# Mutating a nanobody against a Cyanophyceae plasmid stabilization protein

Target, a plasmid stabilization protein from Cyanophyceae: MSNYSLTDQAIEDINEICDYLSNFNLDSATEFLNSIENKCQFLAQFPNMGRSYAELLPELRGISVNPYIIFYRLIKDDVEIIRVVNGYRNIESLFSESDI

Starting nanobody binder, numbered sequentially along its chain: EVKLVESGGGLVQPGGSLRLSCAASGRTRHIILMGWYRQTPGKQRDLVAGIGSYGSTNYGDSVKGRFTISRDNTKNTVYLQMNSLKPEDTAVYYCAARRIGRRAIGLKLYWGQGTQVTVSS

The two are predicted to dock like this:
Amino acid sequence: MSNYSLTDQAIEDINEICDYLSNFNLDSATEFLNSIENKCQFLAQFPNMGRSYAELLPELRGISVNPYIIFYRLIKDDVEIIRVVNGYRNIESLFSESDI
Amino acid sequence: EVKLVESGGGLVQPGGSLRLSCAASGRTRHIILMGWYRQTPGKQRDLVAGIGSYGSTNYGDSVKGRFTISRDNTKNTVYLQMNSLKPEDTAVYYCAARRIGRRAIGLKLYWGQGTQVTVSS
Repeated sequence: MSNYSLTDQAIEDINEICDYLSNFNLDSATEFLNSIENKCQFLAQFPNMGRSYAELLPELRGISVNPYIIFYRLIKDDVEIIRVVNGYRNIESLFSESDI
Repeated sequence: EVKLVESGGGLVQPGGSLRLSCAASGRTRHIILMGWYRQTPGKQRDLVAGIGSYGSTNYGDSVKGRFTISRDNTKNTVYLQMNSLKPEDTAVYYCAARRIGRRAIGLKLYWGQGTQVTVSS
């Protein structure tokens, strides 16, 4: 059975979104965390259900938790969560600016 | 595992002020949210104030304008400045925190043991 793990950047992404949502109310932040956890558990069970984003990075995949996208890759039998970002962002800039 | 310790509670007259502190220890890396809740006997815990890692704040309606939450990330400590206290602010005040783990997004709130605040003449 596959497991998931978060990169440091994915943790930072989730933290920033939680902080933003907390300006409205803590319930919104909690609902976001629940949705992300549920989707990450789903990906651990069905790792190929996300679409390919190989045009951005080799082996990169993504799945929506509207309005956010969870970007991940497969490492052996595990799912590695790379980024969690608002889908309205310029996604290409997230991956083209750093050394890979 | 996160351990939260509250301090600063006590007895104060109406119109008075108190400052609560909550120090976090243990696995404090990636604590994303901290806050204060309060509870009177027989009631559920109500949100008083919350603060995120980047300084966003949220307040319960009954305390807006009177209470101020702040956070010192270098000390892993959150503060609640309570001004213009009223008898209805009497409650046990609990510190709460939420963190993200590398293999689990932590949905469980960590709680302190609580500190009593009593507003009475």

No measurements stand behind the structures or binding outcomes here; all are computed predictions.

## 1. Ala104

Ala104, in the binder's CDR3 loop, only grazes target Tyr4 and Glu37. Is it correct to say that the mutant with asparagine in place of Ala104 outperforms the starting design?

Prediction: No, modelled binding is on par. Asparagine stays just as peripheral, apparently finding no partner for its amide. The starting design remains the running best.

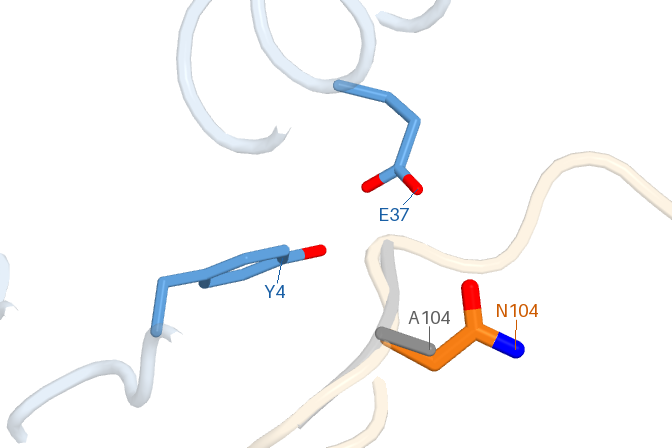
Asparagine (orange) in place of Ala104 (gray), with target Tyr4 and Glu37 (blue). Here and below, any dashes link polar atoms that lie close in one sampled model; a bond that most other predictions lack is treated as absent in the text.

## 2. Ile32, Thr57 and Ala104

Binder Ile32 in CDR1 rests against target Asn15 and Leu33. Thr57 in CDR2 skims target Ser22 and Asn23, as Ala104 does Tyr4 and Glu37. Do valine in place of Ile32, serine in place of Thr57 and asparagine in place of Ala104 together tighten or loosen the complex?

Prediction: They tighten the modelled complex, and all three are carried forward. Val32 keeps only the Asn15 contact, and the Asn104 backbone hydrogen-bonds to Tyr4. Binder Leu33 and Asn58 gain contacts with target Ala29 and Asn25 respectively, while the Gly55 backbone bonds to target Asp19. The loops may settle better, but no single mutation can take the credit.

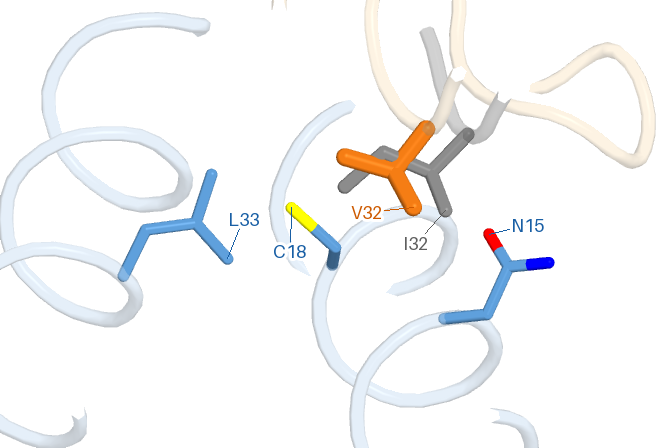
Valine in place of Ile32, with target Asn15, Cys18 and Leu33.

## 3. Gly101

Gly101 in CDR3 just brushes target Leu6. Is the mutant with serine in place of Gly101 predicted to bind more strongly?

Prediction: No, it appears comparable, and glycine stays. Serine makes only faint contact with target Leu6 and Ile11, whose hydrocarbon side chains offer a hydroxyl little.

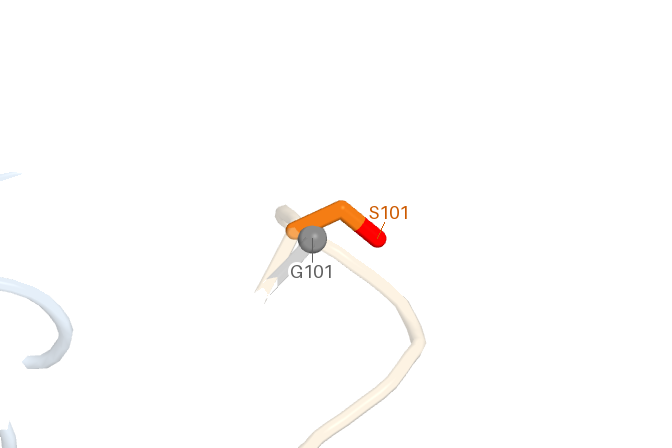
Serine in place of Gly101, with no target residue near enough to draw.

## 4. Asn58

Asn58 in CDR2 hydrogen-bonds to the target's Phe24 backbone and lies against Asn25. Is there any binding benefit from isoleucine in place of Asn58?

Prediction: None; it is a large predicted liability. Isoleucine still meets Asn25, but its side chain cannot hydrogen-bond. Although binder Ser56 gains a bond to target Asn23, binder Leu33 leaves target Leu26 and Ala29, and Gly55 loses its bond to Asp19. A branched hydrocarbon probably suits this polar backbone poorly.

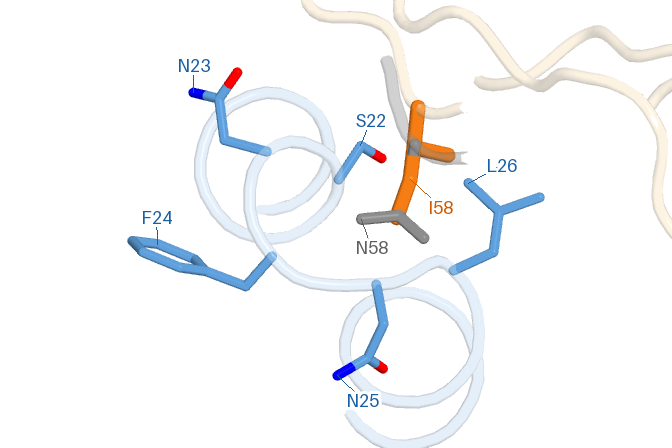
Isoleucine in place of Asn58, with target Ser22 through Leu26.

## 5. Ser56

Ser56 in CDR2 hydrogen-bonds to both side chain and backbone of target Asp19, and also contacts Ser22 and Asn23. Is binding gained or reduced with asparagine in place of Ser56?

Prediction: Neither; computed binding is about unchanged, and the mutation is set aside. Asparagine keeps the bonds to the Asp19 side chain but gives up its backbone and Ser22, suggesting that those contacts are dispensable.

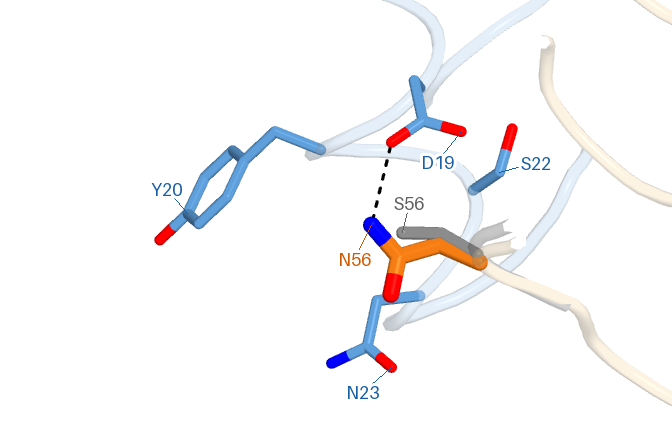
Asparagine in place of Ser56, with target Asp19, Tyr20, Ser22 and Asn23.

## 6. Asn58

Binder Asn58 still engages the target's Phe24 backbone and Asn25. Is binding up, down or flat with serine in place of Asn58?

Prediction: Up in the model, making this mutant the running best. Ser58 hydrogen-bonds to the backbone of target Ser22 and Leu26. A short hydroxyl side chain seems to fit this turn between helices better than the longer amide.

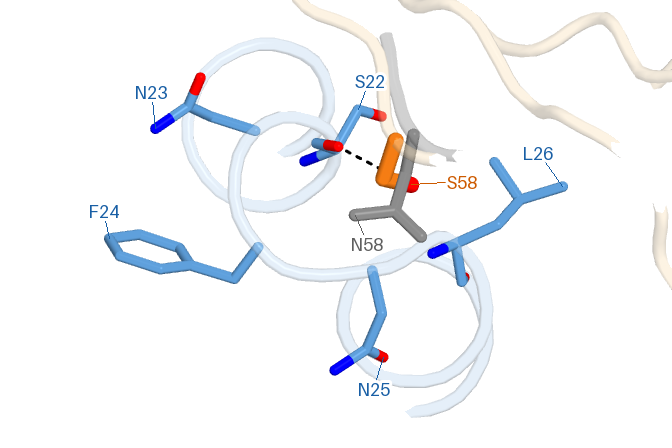
Serine in place of Asn58, with target Ser22 through Leu26.

## 7. Ile105

Ile105 in CDR3 nestles among target Tyr4, Leu6, Leu33, Ile36, Glu37 and Cys40, its backbone bonded to Glu37. Is it correct to say that alanine in place of Ile105 outperforms the running best?

Prediction: No, predicted binding is on par, and isoleucine stays. Alanine hardly reaches the target, and binder Ile100 and Arg103 lose contacts with target Ile11 and Tyr4. New packing may compensate: binder Val32 and Arg98 meet target Leu33, and binder Leu33 meets target Cys18.

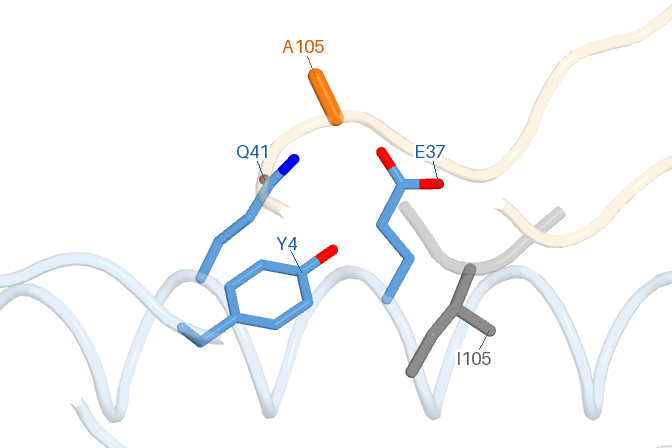
Alanine in place of Ile105, the old binder laid onto the new pose, with target Tyr4, Glu37 and Gln41.

## 8. Ser58

Binder Ser58 bonds to the target backbone at Ser22 and Leu26. Does histidine in place of Ser58 tighten or loosen the complex?

Prediction: It loosens the modelled complex. Histidine bonds instead to the backbone of target Phe24 and leans on Phe24 and Asn25. Like asparagine, it is polar but probably too large to sit where serine does.

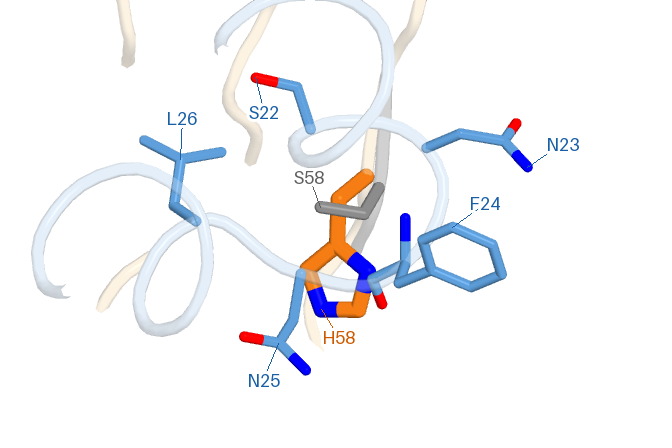
Histidine in place of Ser58, with target Ser22 through Leu26.

## 9. Ser53

Ser53 in CDR2 hydrogen-bonds to target Asn15 through its hydroxyl and to Asp19 through its backbone. Is the mutant with glycine in place of Ser53 predicted to bind more strongly?

Prediction: No, it appears comparable, and serine stays. The Asp19 bond survives, while the Asn15 bond and binder Arg103's bond to target Tyr4 disappear. Binder Tyr54 now touches Asn15, perhaps offsetting the loss.

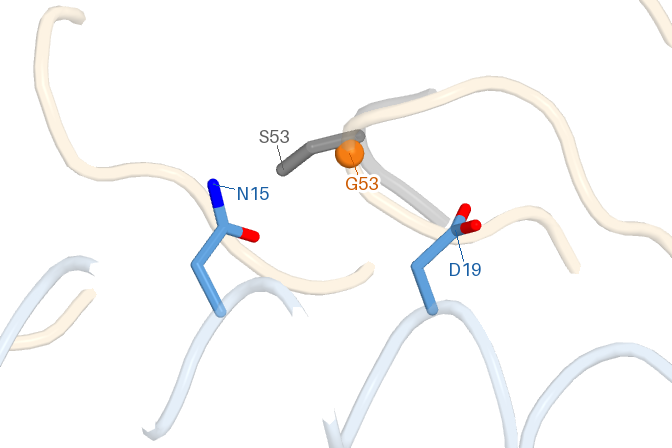
Glycine in place of Ser53, with target Asn15 and Asp19.

## 10. Val32, Ile105 and Leu107

Binder Val32 touches target Asn15, Ile105 fills the hydrophobic patch around target Leu6 and Ile36, and Leu107 in CDR3 lies on target Asn34 and Glu37. Is there any benefit from combining threonine in place of Val32, leucine in place of Ile105 and isoleucine in place of Leu107?

Prediction: None; the combination is a predicted liability. Thr32 hydrogen-bonds to Asn15, Leu105 gains target Ile14 but loses Tyr4, Leu33 and Cys40, and Ile107 loses Asn34. The altered branching may fit less well, though the mutations' effects cannot be separated.

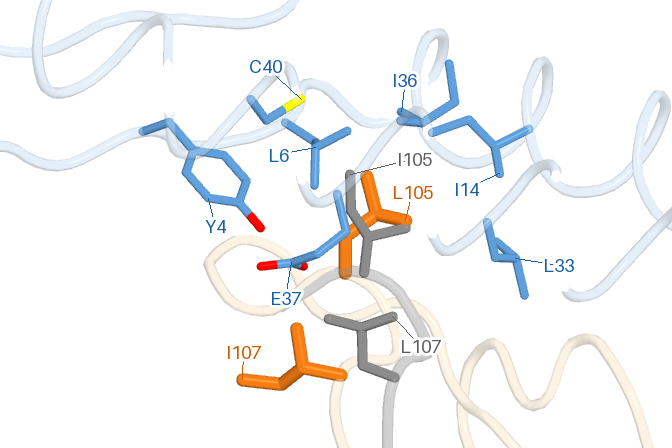
Leucine in place of Ile105 and isoleucine in place of Leu107, with target residues including Leu6, Ile14, Ile36 and Glu37.

## 11. Gly52

Gly52 in CDR2 makes only glancing contact with target Asp19 and Ser22. Is binding gained or reduced with leucine in place of Gly52?

Prediction: Computed binding is greatly reduced. No reliable arrangement of the complex emerges, so contacts cannot explain the result. Possibly there is no room for a bulky side chain beside the target helix.

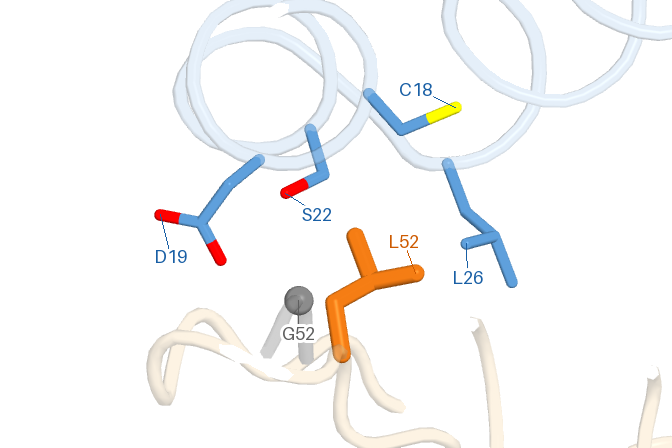
Leucine in place of Gly52, with target Cys18, Asp19, Ser22 and Leu26.

## 12. Ser57, Asn104 and Ile105

Binder Ser57 skims target Ser22 and Asn23, Asn104 now only grazes target Tyr4, and Ile105 occupies the hydrophobic patch. Is binding up, down or flat with threonine in place of Ser57, serine in place of Asn104 and valine in place of Ile105?

Prediction: Down in the model. Thr57 and Ser104 remain marginal, and Val105 covers much of the patch. Despite added packing elsewhere, binder Ser58 loses its bonds to target Ser22 and Leu26, a plausible cause that cannot be pinned on one mutation.

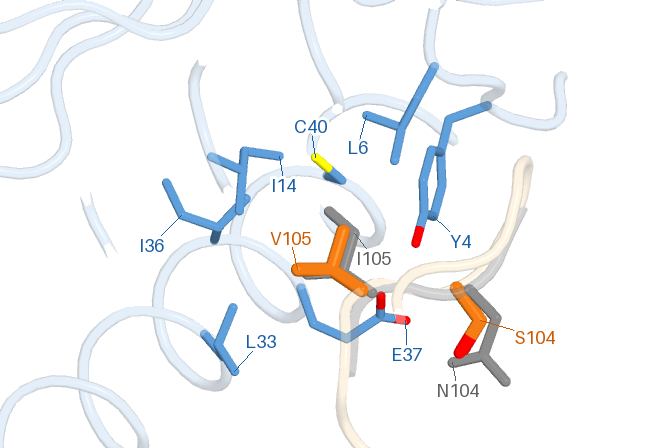
Valine in place of Ile105 and serine in place of Asn104, with target residues including Tyr4, Leu6, Ile36 and Glu37.

## 13. Leu107

Binder Leu107 lies against target Asn34 and Glu37. Is it correct to say that methionine in place of Leu107 outperforms the running best?

Prediction: No, expected binding is on par, and leucine stays. Methionine retains only Glu37, suggesting that the Asn34 contact contributes little.

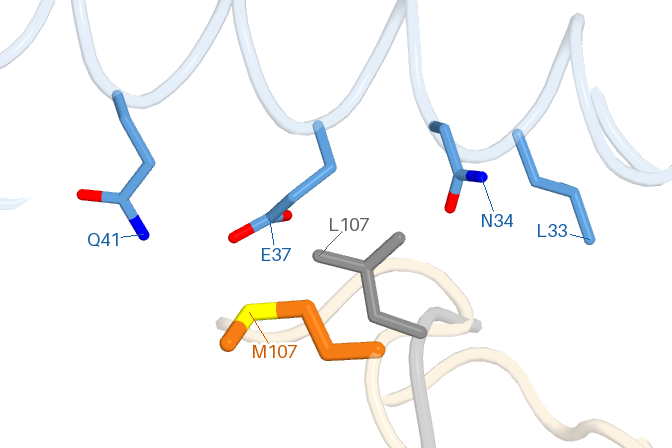
Methionine in place of Leu107, with target Leu33, Asn34, Glu37 and Gln41.

## 14. Tyr54, Arg102 and Ile105

Tyr54 in CDR2 hydrogen-bonds to target Glu12 and Asp19 and lies along Glu16. Arg102 in CDR3 bonds to the target's Leu6 backbone and forms a salt bridge with Asp8, while Ile105 fills the hydrophobic patch. Do histidine in place of Tyr54, valine in place of Arg102 and methionine in place of Ile105 tighten or loosen the complex?

Prediction: They loosen the modelled complex greatly. His54 keeps only Asp19, Val102 keeps only its backbone pairing with Leu6, and Met105 reaches just target Tyr4 and Glu37. Losses in both loops probably add up, but their shares are unknown.

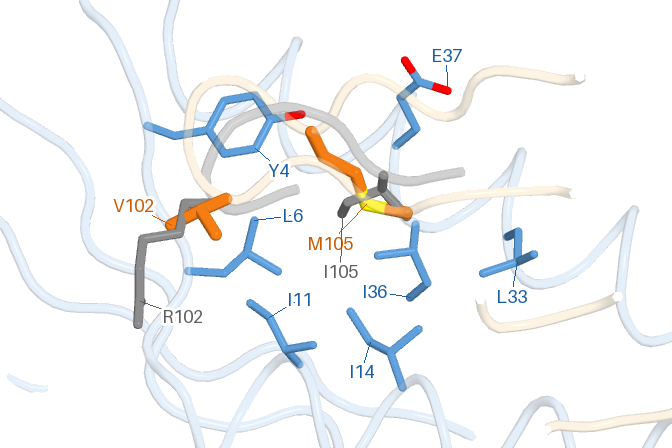
Methionine in place of Ile105 and valine in place of Arg102, with target residues including Tyr4, Leu6, Ile11 and Glu37.

## 15. Ser56

Binder Ser56 hydrogen-bonds to target Asp19 and rests against Ser22 and Asn23. Is the mutant with glycine in place of Ser56 predicted to bind more strongly?

Prediction: Yes, it is predicted to bind more strongly and becomes the running best. Gly56 keeps only its backbone bond to Asp19, but binder Ser58 gains a backbone-to-backbone bond with target Ser22. Removing the side chain may let CDR2 settle in a way that neither serine nor asparagine allows.

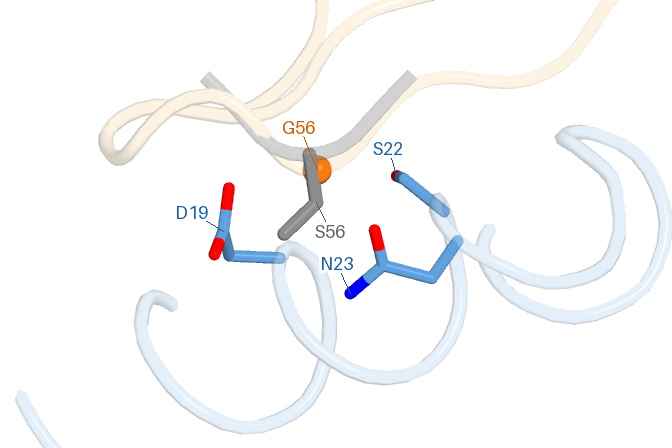
Glycine in place of Ser56, with target Asp19, Ser22 and Asn23.

## 16. Leu33

The binder's Leu33, in CDR1, sits against target Leu26 and Ala29. Is there any binding benefit from methionine in place of Leu33?

Prediction: None; it is a predicted liability. Methionine keeps Ala29 but loses Leu26. Binder Ser58 slips off target Asn25, though Arg98 gains target Leu33. Branched leucine likely matches this hydrophobic spot better than a flexible, unbranched chain.

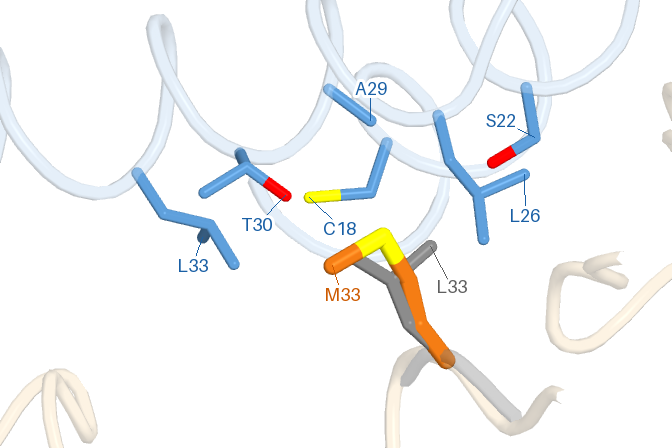
Methionine in place of binder Leu33, with target residues including Cys18, Leu26 and Ala29.

## 17. Arg103

Arg103 in CDR3 now scarcely reaches target Asn3 and Tyr4. Is binding gained or reduced with serine in place of Arg103?

Prediction: Neither; modelled binding is about unchanged, and arginine stays. The backbones of binder Ser103 and Asn104 bond to Tyr4 without a net benefit. The long, charged side chain appears dispensable here.

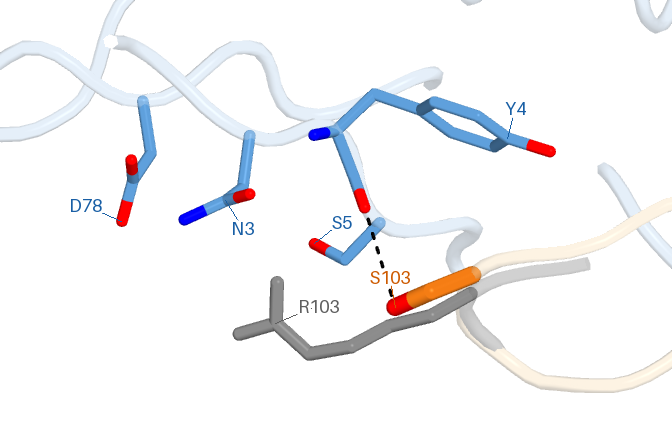
Serine in place of Arg103, with target Asn3, Tyr4, Ser5 and Asp78.

## 18. Tyr54

Binder Tyr54 lies across target Glu16 and Asp19, bonding to Glu12 through its hydroxyl and Asp19 through its backbone. Is binding up, down or flat with proline in place of Tyr54?

Prediction: Far down in the model. Proline merely touches Asp19, and binder Ser53 loses its bond to target Asn15. Proline lacks both tyrosine's reach and a backbone NH to donate, which likely explains the drop.

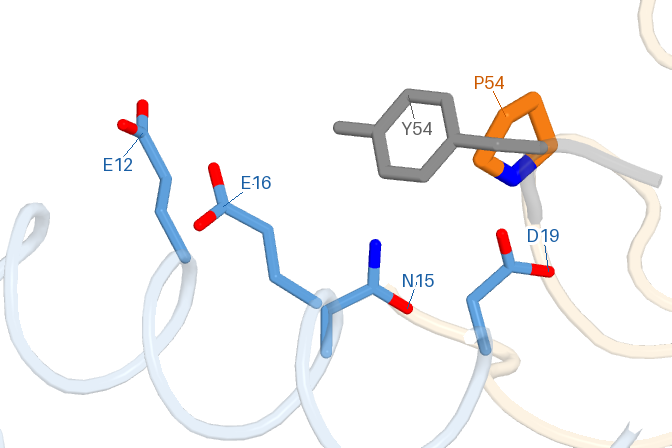
Proline in place of Tyr54, with target Glu12, Asn15, Glu16 and Asp19.

## 19. Tyr54, Gly56 and Ser57

Binder Tyr54 spans target Glu12, Glu16 and Asp19, the Gly56 backbone bonds to Asp19, and Ser57 brushes target Ser22 and Asn23. Is it correct to say that arginine in place of Tyr54, serine in place of Gly56 and threonine in place of Ser57 together outperform the running best?

Prediction: No, the mutant is predicted to underperform by a wide margin. Arg54 forms salt bridges with Glu12 and Glu16, Ser56 recovers its former contacts, and Thr57 stays marginal, but binder Ser58 loses its bonds to Ser22. Undoing the favorable glycine probably contributes; arginine's own effect is not isolated.

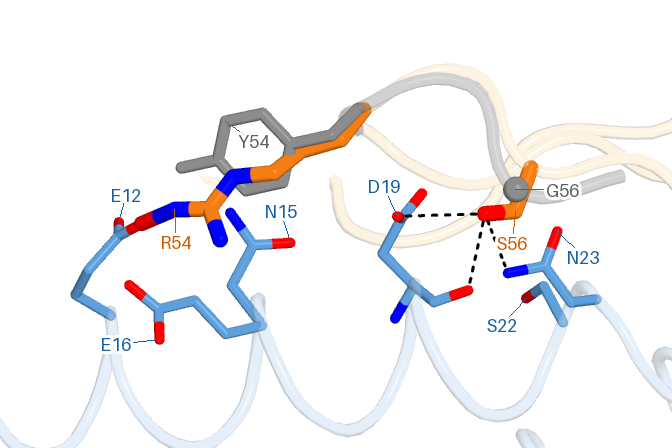
Arginine in place of Tyr54 and serine in place of Gly56, with target residues including Glu12, Glu16, Asp19 and Ser22.

## What this target wants from a binder

The overall best is mutant 15, which carries Val32, Gly56, Ser57, Ser58 and Asn104. It is predicted to bind far better than the starting design, with a confidently modelled interface.

Final sequence: EVKLVESGGGLVQPGGSLRLSCAASGRTRHIVLMGWYRQTPGKQRDLVAGIGSYGGSSYGDSVKGRFTISRDNTKNTVYLQMNSLKPEDTAVYYCAARRIGRRNIGLKLYWGQGTQVTVSS

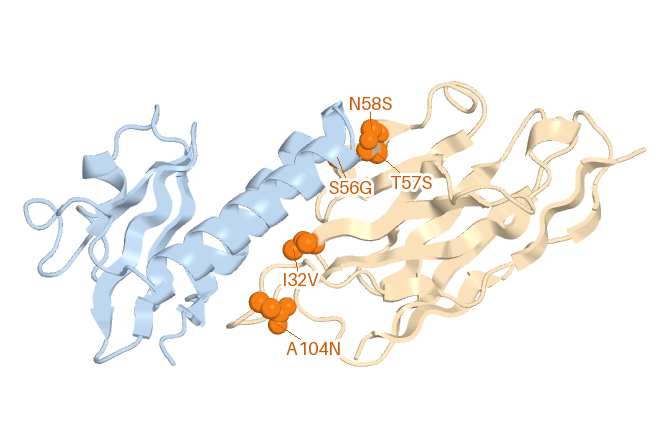
The final complex, target pale blue and binder pale orange, with side chains that differ from the start as orange spheres.

The predictions favor a compact CDR2 whose backbone, from Ser53 to Gly56, hydrogen-bonds to target Asp19. The clearest gains are glycine at 56 and serine at 58, whose hydroxyl reaches the target backbone. Tyrosine at 54 suits the acidic helix face, and every mutant replacing it fares far worse, although only proline is tried alone.

Around this core, the predictions favor leucine at binder position 33, which joins framework Leu47 against target Leu26. The best design also keeps His30 and Ile100 on target Ile11, and Arg102 on target Leu6 and Asp8, though none is tested singly. Ile105 covers the hydrophobic patch, yet alanine does about as well, and binder positions 53, 101, 103, 104 and 107 also tolerate the single mutations tried.

The predictions argue against bulk at 52, large or nonpolar side chains at 58, proline at 54 and methionine at 33. They also caution against trading Ser58's hydrogen bonds for extra packing or salt bridges elsewhere.